Side-chain changes in a nanobody against a DUF2267 domain-containing protein

The target was a DUF2267 domain-containing protein from Pseudonocardiaceae: MQYDTFISTVRDSGELPDQSAADRAVRSTLRVLGSRLAGGMPGNLASQLPGDLGEALPATGGGERFDVDGFYDRVADDEGVPRADARRHARATLATIAVAVTDEEYAHLAAQLPGEYADLLQTDLVRHR

The starting nanobody, numbered sequentially like the target: EVQLVESGGGLVQAGGSLRLFCAASGFTLRDDVMAWLRQAPGKRREWVALIWPNGTPLYADSVKDRFTISRDNAKNTVSLQMNSLKPEDTAIYFCARFTDDYDDLWGQGTQVTVSS

All complexes were modeled, so the structures and binding outcomes are predictions rather than measurements.

The first variant carried T99F in the binder's CDR3, where threonine had only grazed target H108 and A111. Predicted binding was essentially unchanged, and the starting design remained the incumbent. F99 merely brushed target H108, suggesting that the larger side chain found little surface to use.

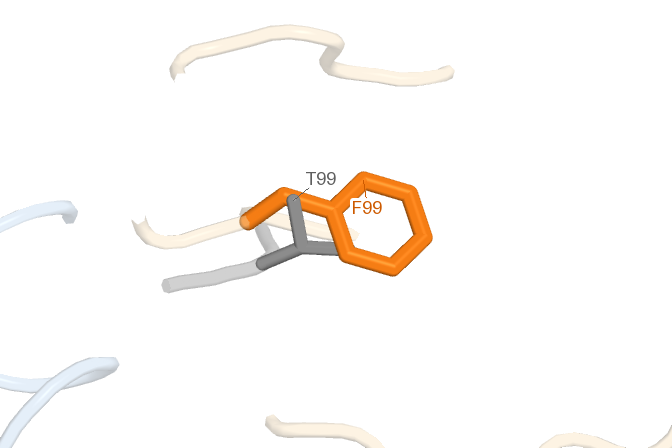
The binder change T99F, with the old side chain gray and the new one orange; target residues, blue in the close-ups, are too distant to be drawn here. The close-ups each come from a single predicted structure, whose polar contacts are dashed; the text goes by what most predictions agree on, which may be fewer bonds.

D100G removed a CDR3 side chain that lay against target Q112, to which the residue's backbone was also hydrogen bonded. This variant was predicted to bind better and became the incumbent. Glycine gave up the packing but kept the hydrogen bond. The backbone interaction was probably the useful one, and losing the aspartate may have eased the loop's fit or spared the cost of partly burying a charge.

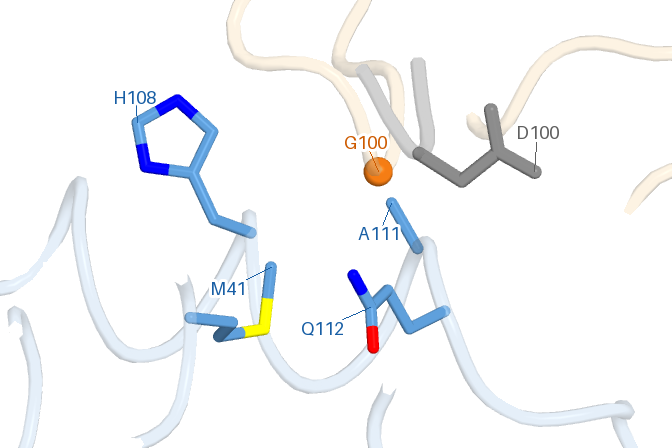
The binder change D100G beside target M41, H108, A111 and Q112.

L50F and P57S were made together in CDR2, where L50 had lightly touched target A110 and P57 target A118. The prediction hardly moved, and the incumbent stayed. F50 rested on target A107 and A110, while S57 had no consistent contact. The added packing brought no net benefit, although opposing effects could have canceled.

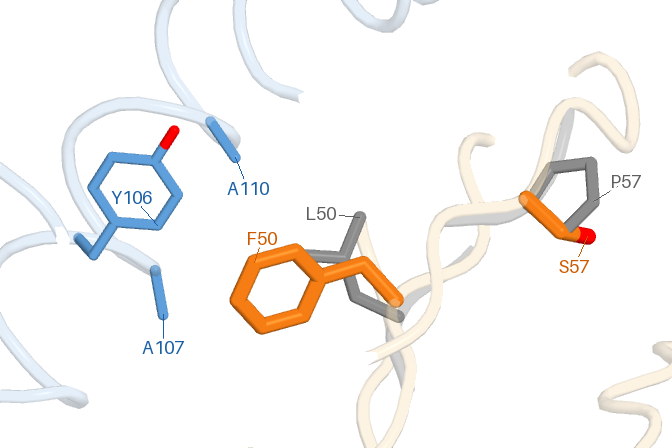
The binder changes L50F and P57S with target Y106, A107 and A110.

L50Y altered the same marginal contact with target A110 and came with D104S, which replaced a CDR3 aspartate that packed against and hydrogen bonded to target H108. The pair was predicted to bind worse and was dropped. Y50 packed on target A107 and A110 and bonded to the A107 backbone, but S104 only skimmed target E104 and H108, and binder K64 lost its salt bridge to target D124. The missing bond to H108 was a plausible cause, though neither change was isolated.

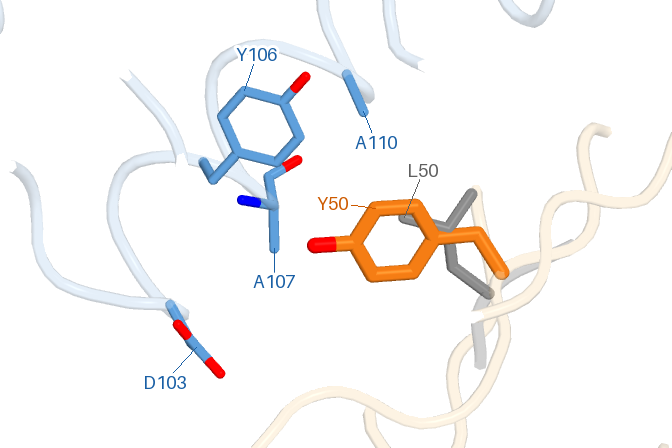
The binder change L50Y near target D103, Y106, A107 and A110.

L58E put a charge in place of a CDR2 leucine that sat against target L121 and Q122. Binding was predicted to be far worse, so leucine was retained. E58 scarcely reached target Q122, the binder shifted, and binder W47 and W52 lost their hydrogen bonds involving backbone at target D103, A110 and L113. A carboxylate was probably a poor partner for the nonpolar L121, and the disturbance spread across the interface.

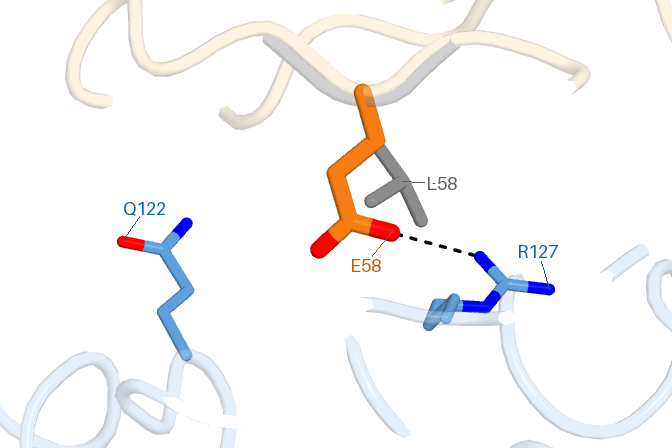
The binder change L58E with target Q122 and R127, the old binder laid onto the new pose.

The next variant combined V33K, at a CDR1 valine in contact with target A111, and L58I, at the leucine on target L121 and Q122. It was predicted to bind worse and was set aside. K33 kept its contact and added a hydrogen bond to the A111 backbone. I58 met target A118 and Q122 but not L121, and binder W52 lost its bond to target A110. Either a charge beside the alanine or the altered branching at position 58 could have been responsible.

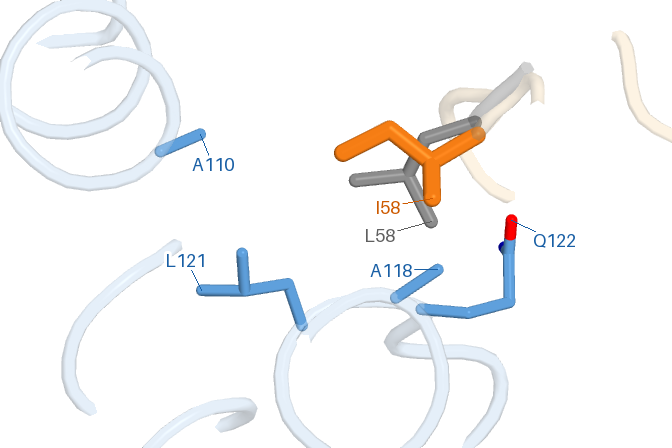
The binder change L58I among target A110, A118, L121 and Q122.

F98W enlarged a CDR3 ring that lay on target E104, A107 and H108. The model predicted far worse binding, and the incumbent stood. Tryptophan touched the same residues, while binder W52 lost its bond to target A110 and binder E46 approached the like-charged target D103. The indole may have been too bulky against this helix, but the contacts alone did not explain so large a loss.

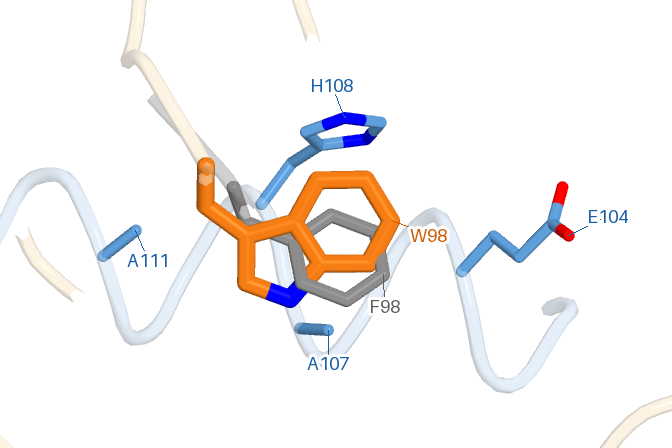
The binder change F98W against target E104, A107, H108 and A111.

F98I replaced that same ring, together with P57T at the proline that grazed target A118. Predicted binding improved, and both changes entered the incumbent. T57 remained peripheral, whereas I98 packed on target A107, H108 and A111, and binder W47 regained a contact with target Y106. A compact aliphatic group may have fitted the helix better, although a contribution from T57 could not be excluded. The lost W52 bond and the approach of E46 to target D103 recurred here, so they were unlikely to explain the result with F98W.

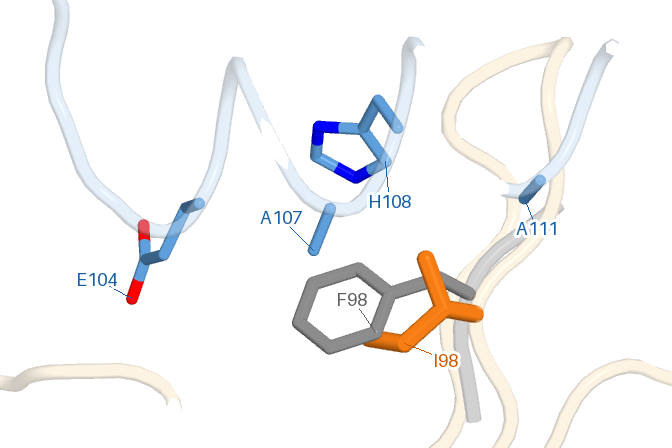
The binder change F98I against target E104, A107, H108 and A111.

W52L and L58V shortened two CDR2 side chains. W52 had covered target A110, P114, G115 and L121 and bonded to the L113 backbone, while L58 had adjoined target L121 and Q122. The variant was predicted to bind far worse and was discarded. The binder moved, leaving L52 on target A110 alone and V58 just touching target D103 and Y106. Binder R45 also lost a salt bridge to target E104. The two large side chains had probably helped to hold the binder's orientation.

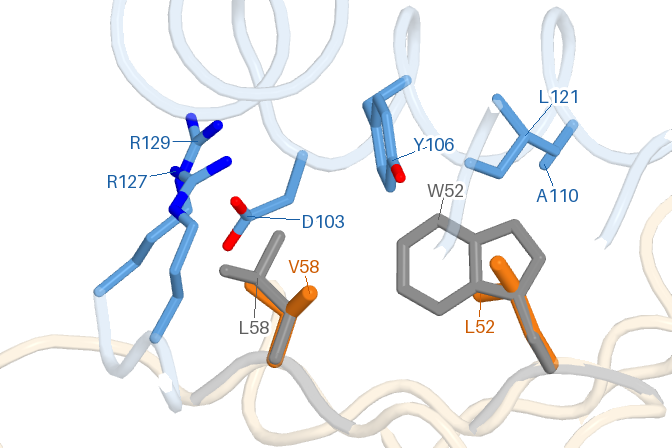
The binder changes W52L and L58V with target D103, Y106, A110 and L121, the old binder laid onto the new pose.

G100T restored a side chain to the glycine whose backbone bonded to target Q112. Worse binding was predicted, and glycine stayed. Threonine packed against Q112 but lost the hydrogen bond, and the salt bridge from binder K64 to target D124 also disappeared. The branched side chain may have pushed the backbone out of bonding position.

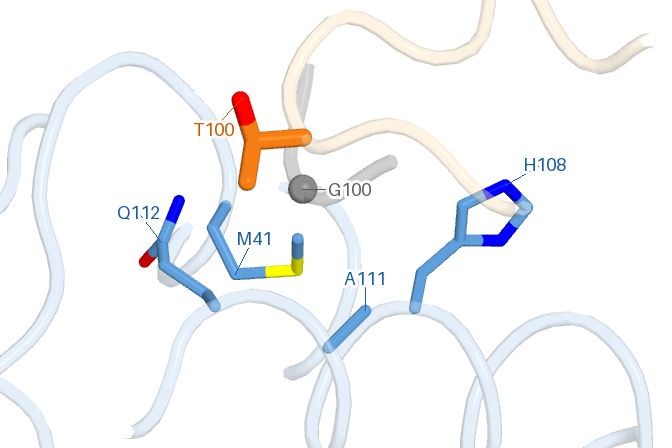
The binder change G100T beside target M41, H108, A111 and Q112.

Y102F removed the hydroxyl from a CDR3 tyrosine that lay among target M41, N44, E105 and H108 and hydrogen bonded to N44 and E105. This variant was predicted to bind worse and was not kept. The ring still packed on target M41, N44 and H108, but the hydrogen bonds and the E105 contact were gone. Because only the hydroxyl differed, its polar interactions were the likely source of tyrosine's advantage.

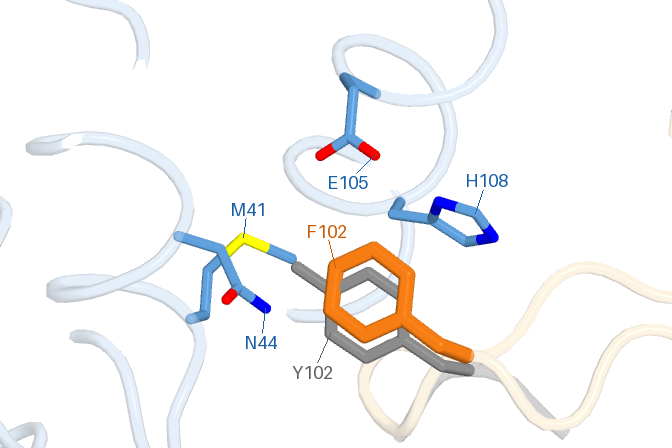
The binder change Y102F among target M41, N44, E105 and H108.

Y59F, at a CDR2 tyrosine in slight contact with target T123, was paired with G100A at the glycine bonded to target Q112. The pair was predicted to bind worse than the incumbent, which was retained. F59 had no stable partner, and A100 exchanged the backbone bond for packing on Q112. The resemblance to G100T pointed to position 100, without ruling out Y59F.

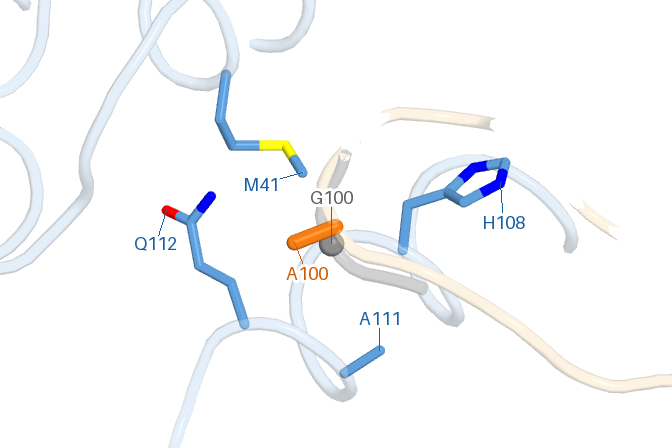
The binder change G100A beside target M41, H108, A111 and Q112.

V33F enlarged the CDR1 valine on target A111, and N54D changed a CDR2 residue with no regular target contact. Together they were predicted to bind better, and this variant became the incumbent. F33 spanned target A110 and A111, while D54 only brushed target G115. Binder W52 recovered its bond to target A110 and its packing on A118, and binder W106 again met target E104. The small alanines plausibly left room for a ring to cover them, though the gain belonged to the pair.

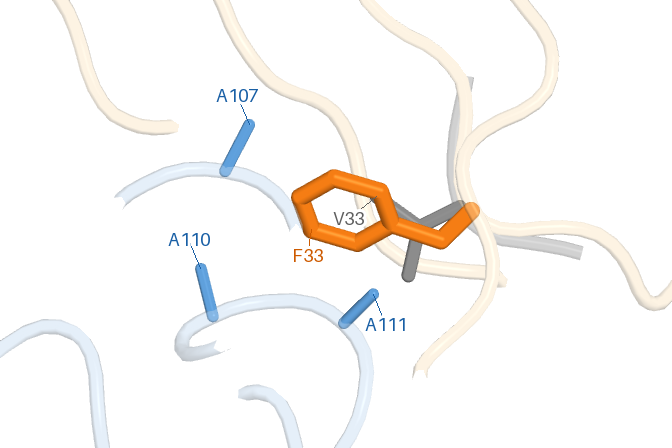
The binder change V33F over target A107, A110 and A111.

L58E, at the leucine on target L121 and Q122, was then combined with Y102L, at the tyrosine that packed on target M41 and H108 and bonded to N44 and E105. The prediction was for far worse binding, and neither change was adopted. No reliable pose emerged, so new contacts could not be assigned. The result was consistent with the earlier losses at both positions.

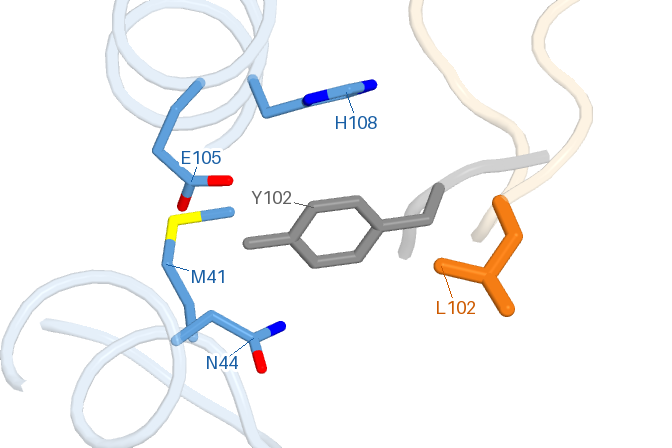
The binder change Y102L with target M41, N44, E105 and H108, the variant laid onto the earlier design's pose.

W52H and I98V each introduced a smaller side chain. W52 had contacted target A110, P114, G115, A118 and L121 and bonded to the backbone of A110 and L113, while I98 had rested on target A107 and H108. Predicted binding was worse, and the incumbent held. V98 kept those neighbors, but H52 reached only target P114 and G115 and lost the hydrogen bonds. Histidine was probably too small to replace the indole, although V98 might also have contributed.

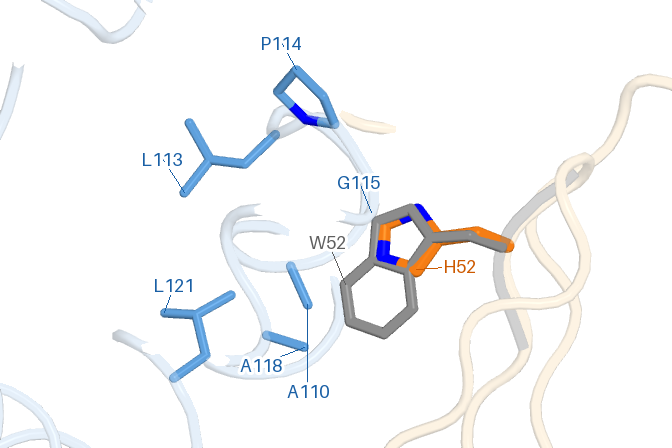
The binder change W52H with target A110, L113, P114, G115, A118 and L121.

Y59R placed a positive charge at the tyrosine that had grazed target T123. It was predicted to bind about as well as the incumbent and was not carried forward. R59 formed no lasting contact, suggesting that this side chain mattered little to the interface.

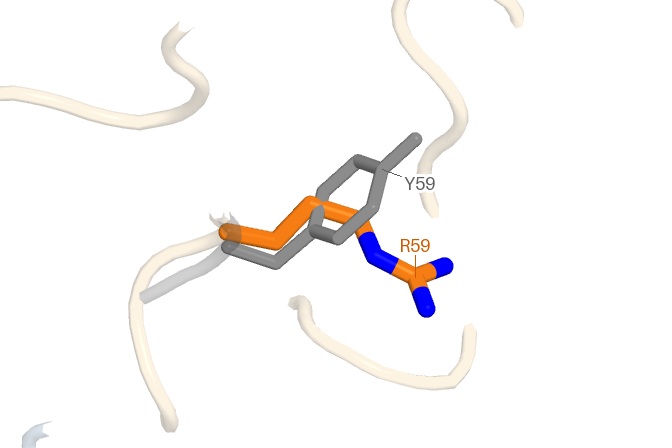
The binder change Y59R, with no target residue near enough to be drawn.

F33Y added a hydroxyl to the ring on target A110 and A111, and L58V shortened the leucine on target L121 and Q122. This combination was predicted to bind far worse and was rejected. Y33 kept its packing and gained a bond to the backbone of target A107. V58 touched target A118 and Q122 but missed L121, and binder W52 lost its bond to target A110. The similarity to the L58I variant implicated position 58, though the hydroxyl's effect was not separated.

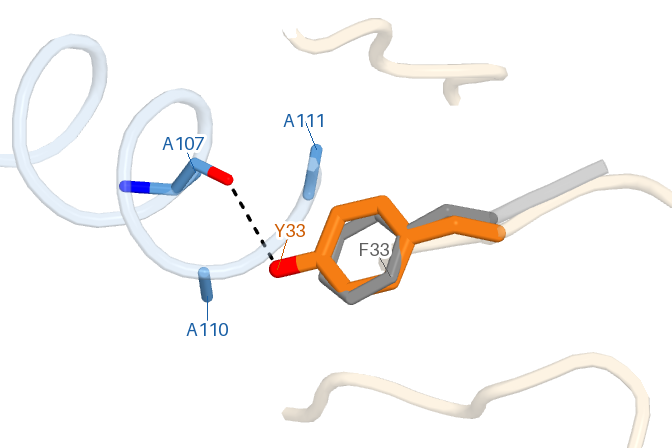
The binder change F33Y over target A107, A110 and A111.

F33L replaced the ring on target A110 and A111, while G100L replaced the glycine bonded to target Q112. The variant was predicted to bind worse, leaving the incumbent in place. L33 reached both alanines, and L100 packed on target A111 and Q112 but lost the backbone bond, as threonine and alanine had. The salt bridge from binder K64 to target D124 was also lost. Position 100 was the likelier cause, although both changes may have mattered.

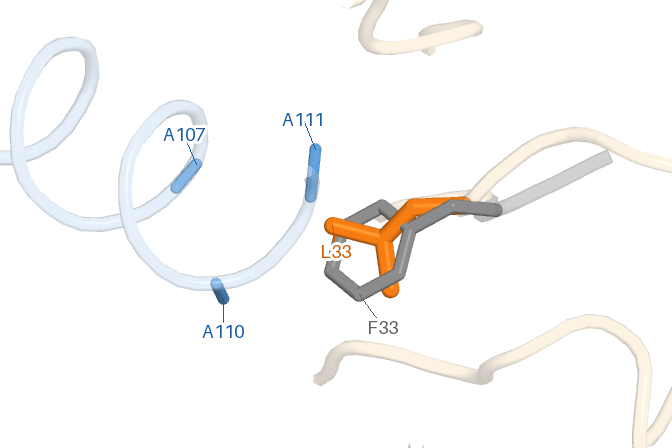
The binder change F33L over target A107, A110 and A111.

The best design overall carried V33F, N54D, P57T, F98I and D100G. It was predicted to bind far better than the starting nanobody, with a confidently modeled interface.

Its sequence was: EVQLVESGGGLVQAGGSLRLFCAASGFTLRDDFMAWLRQAPGKRREWVALIWPDGTTLYADSVKDRFTISRDNAKNTVSLQMNSLKPEDTAIYFCARITGDYDDLWGQGTQVTVSS

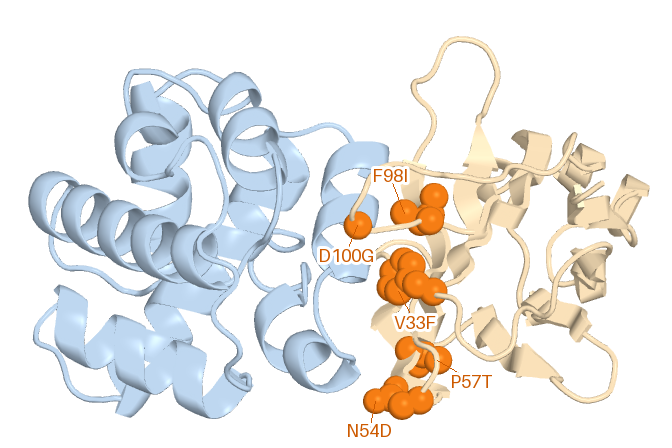
The final complex, with the target pale blue, the binder pale orange and the side chains that differ from the start shown as orange spheres.

Taken together, the predictions favored nonpolar coverage of the target surface from A107 to L121, supported by well-placed hydrogen bonds. In CDR2 they favored tryptophan at binder position 52, spreading over target A110 to L121 and bonding to exposed backbone, and leucine at 58, reaching target L121. In CDR3 they favored glycine at 100 for the backbone bond to target Q112, and tyrosine at 102 for its hydroxyl beside target N44 and E105. Phenylalanine at 33, over target A110 and A111, isoleucine at 98, on target A107 and H108, and aspartate at 104, bonded to target H108, were also favored, though only on the evidence of paired changes.

The binder framework added contacts that were never varied: W47 on target D103, Y106 and T123, W106 on target E104, and salt bridges from R45 to target E104 and from K64 to target D124. Binder positions 59 and 99 appeared tolerant. The predictions argued against a negative charge or beta branching at 58, a smaller residue at 52, tryptophan at 98, any of the side chains tried at 100 and loss of the hydroxyl at 102. Extra packing or a new hydrogen bond generally did not make up for disturbing these positions.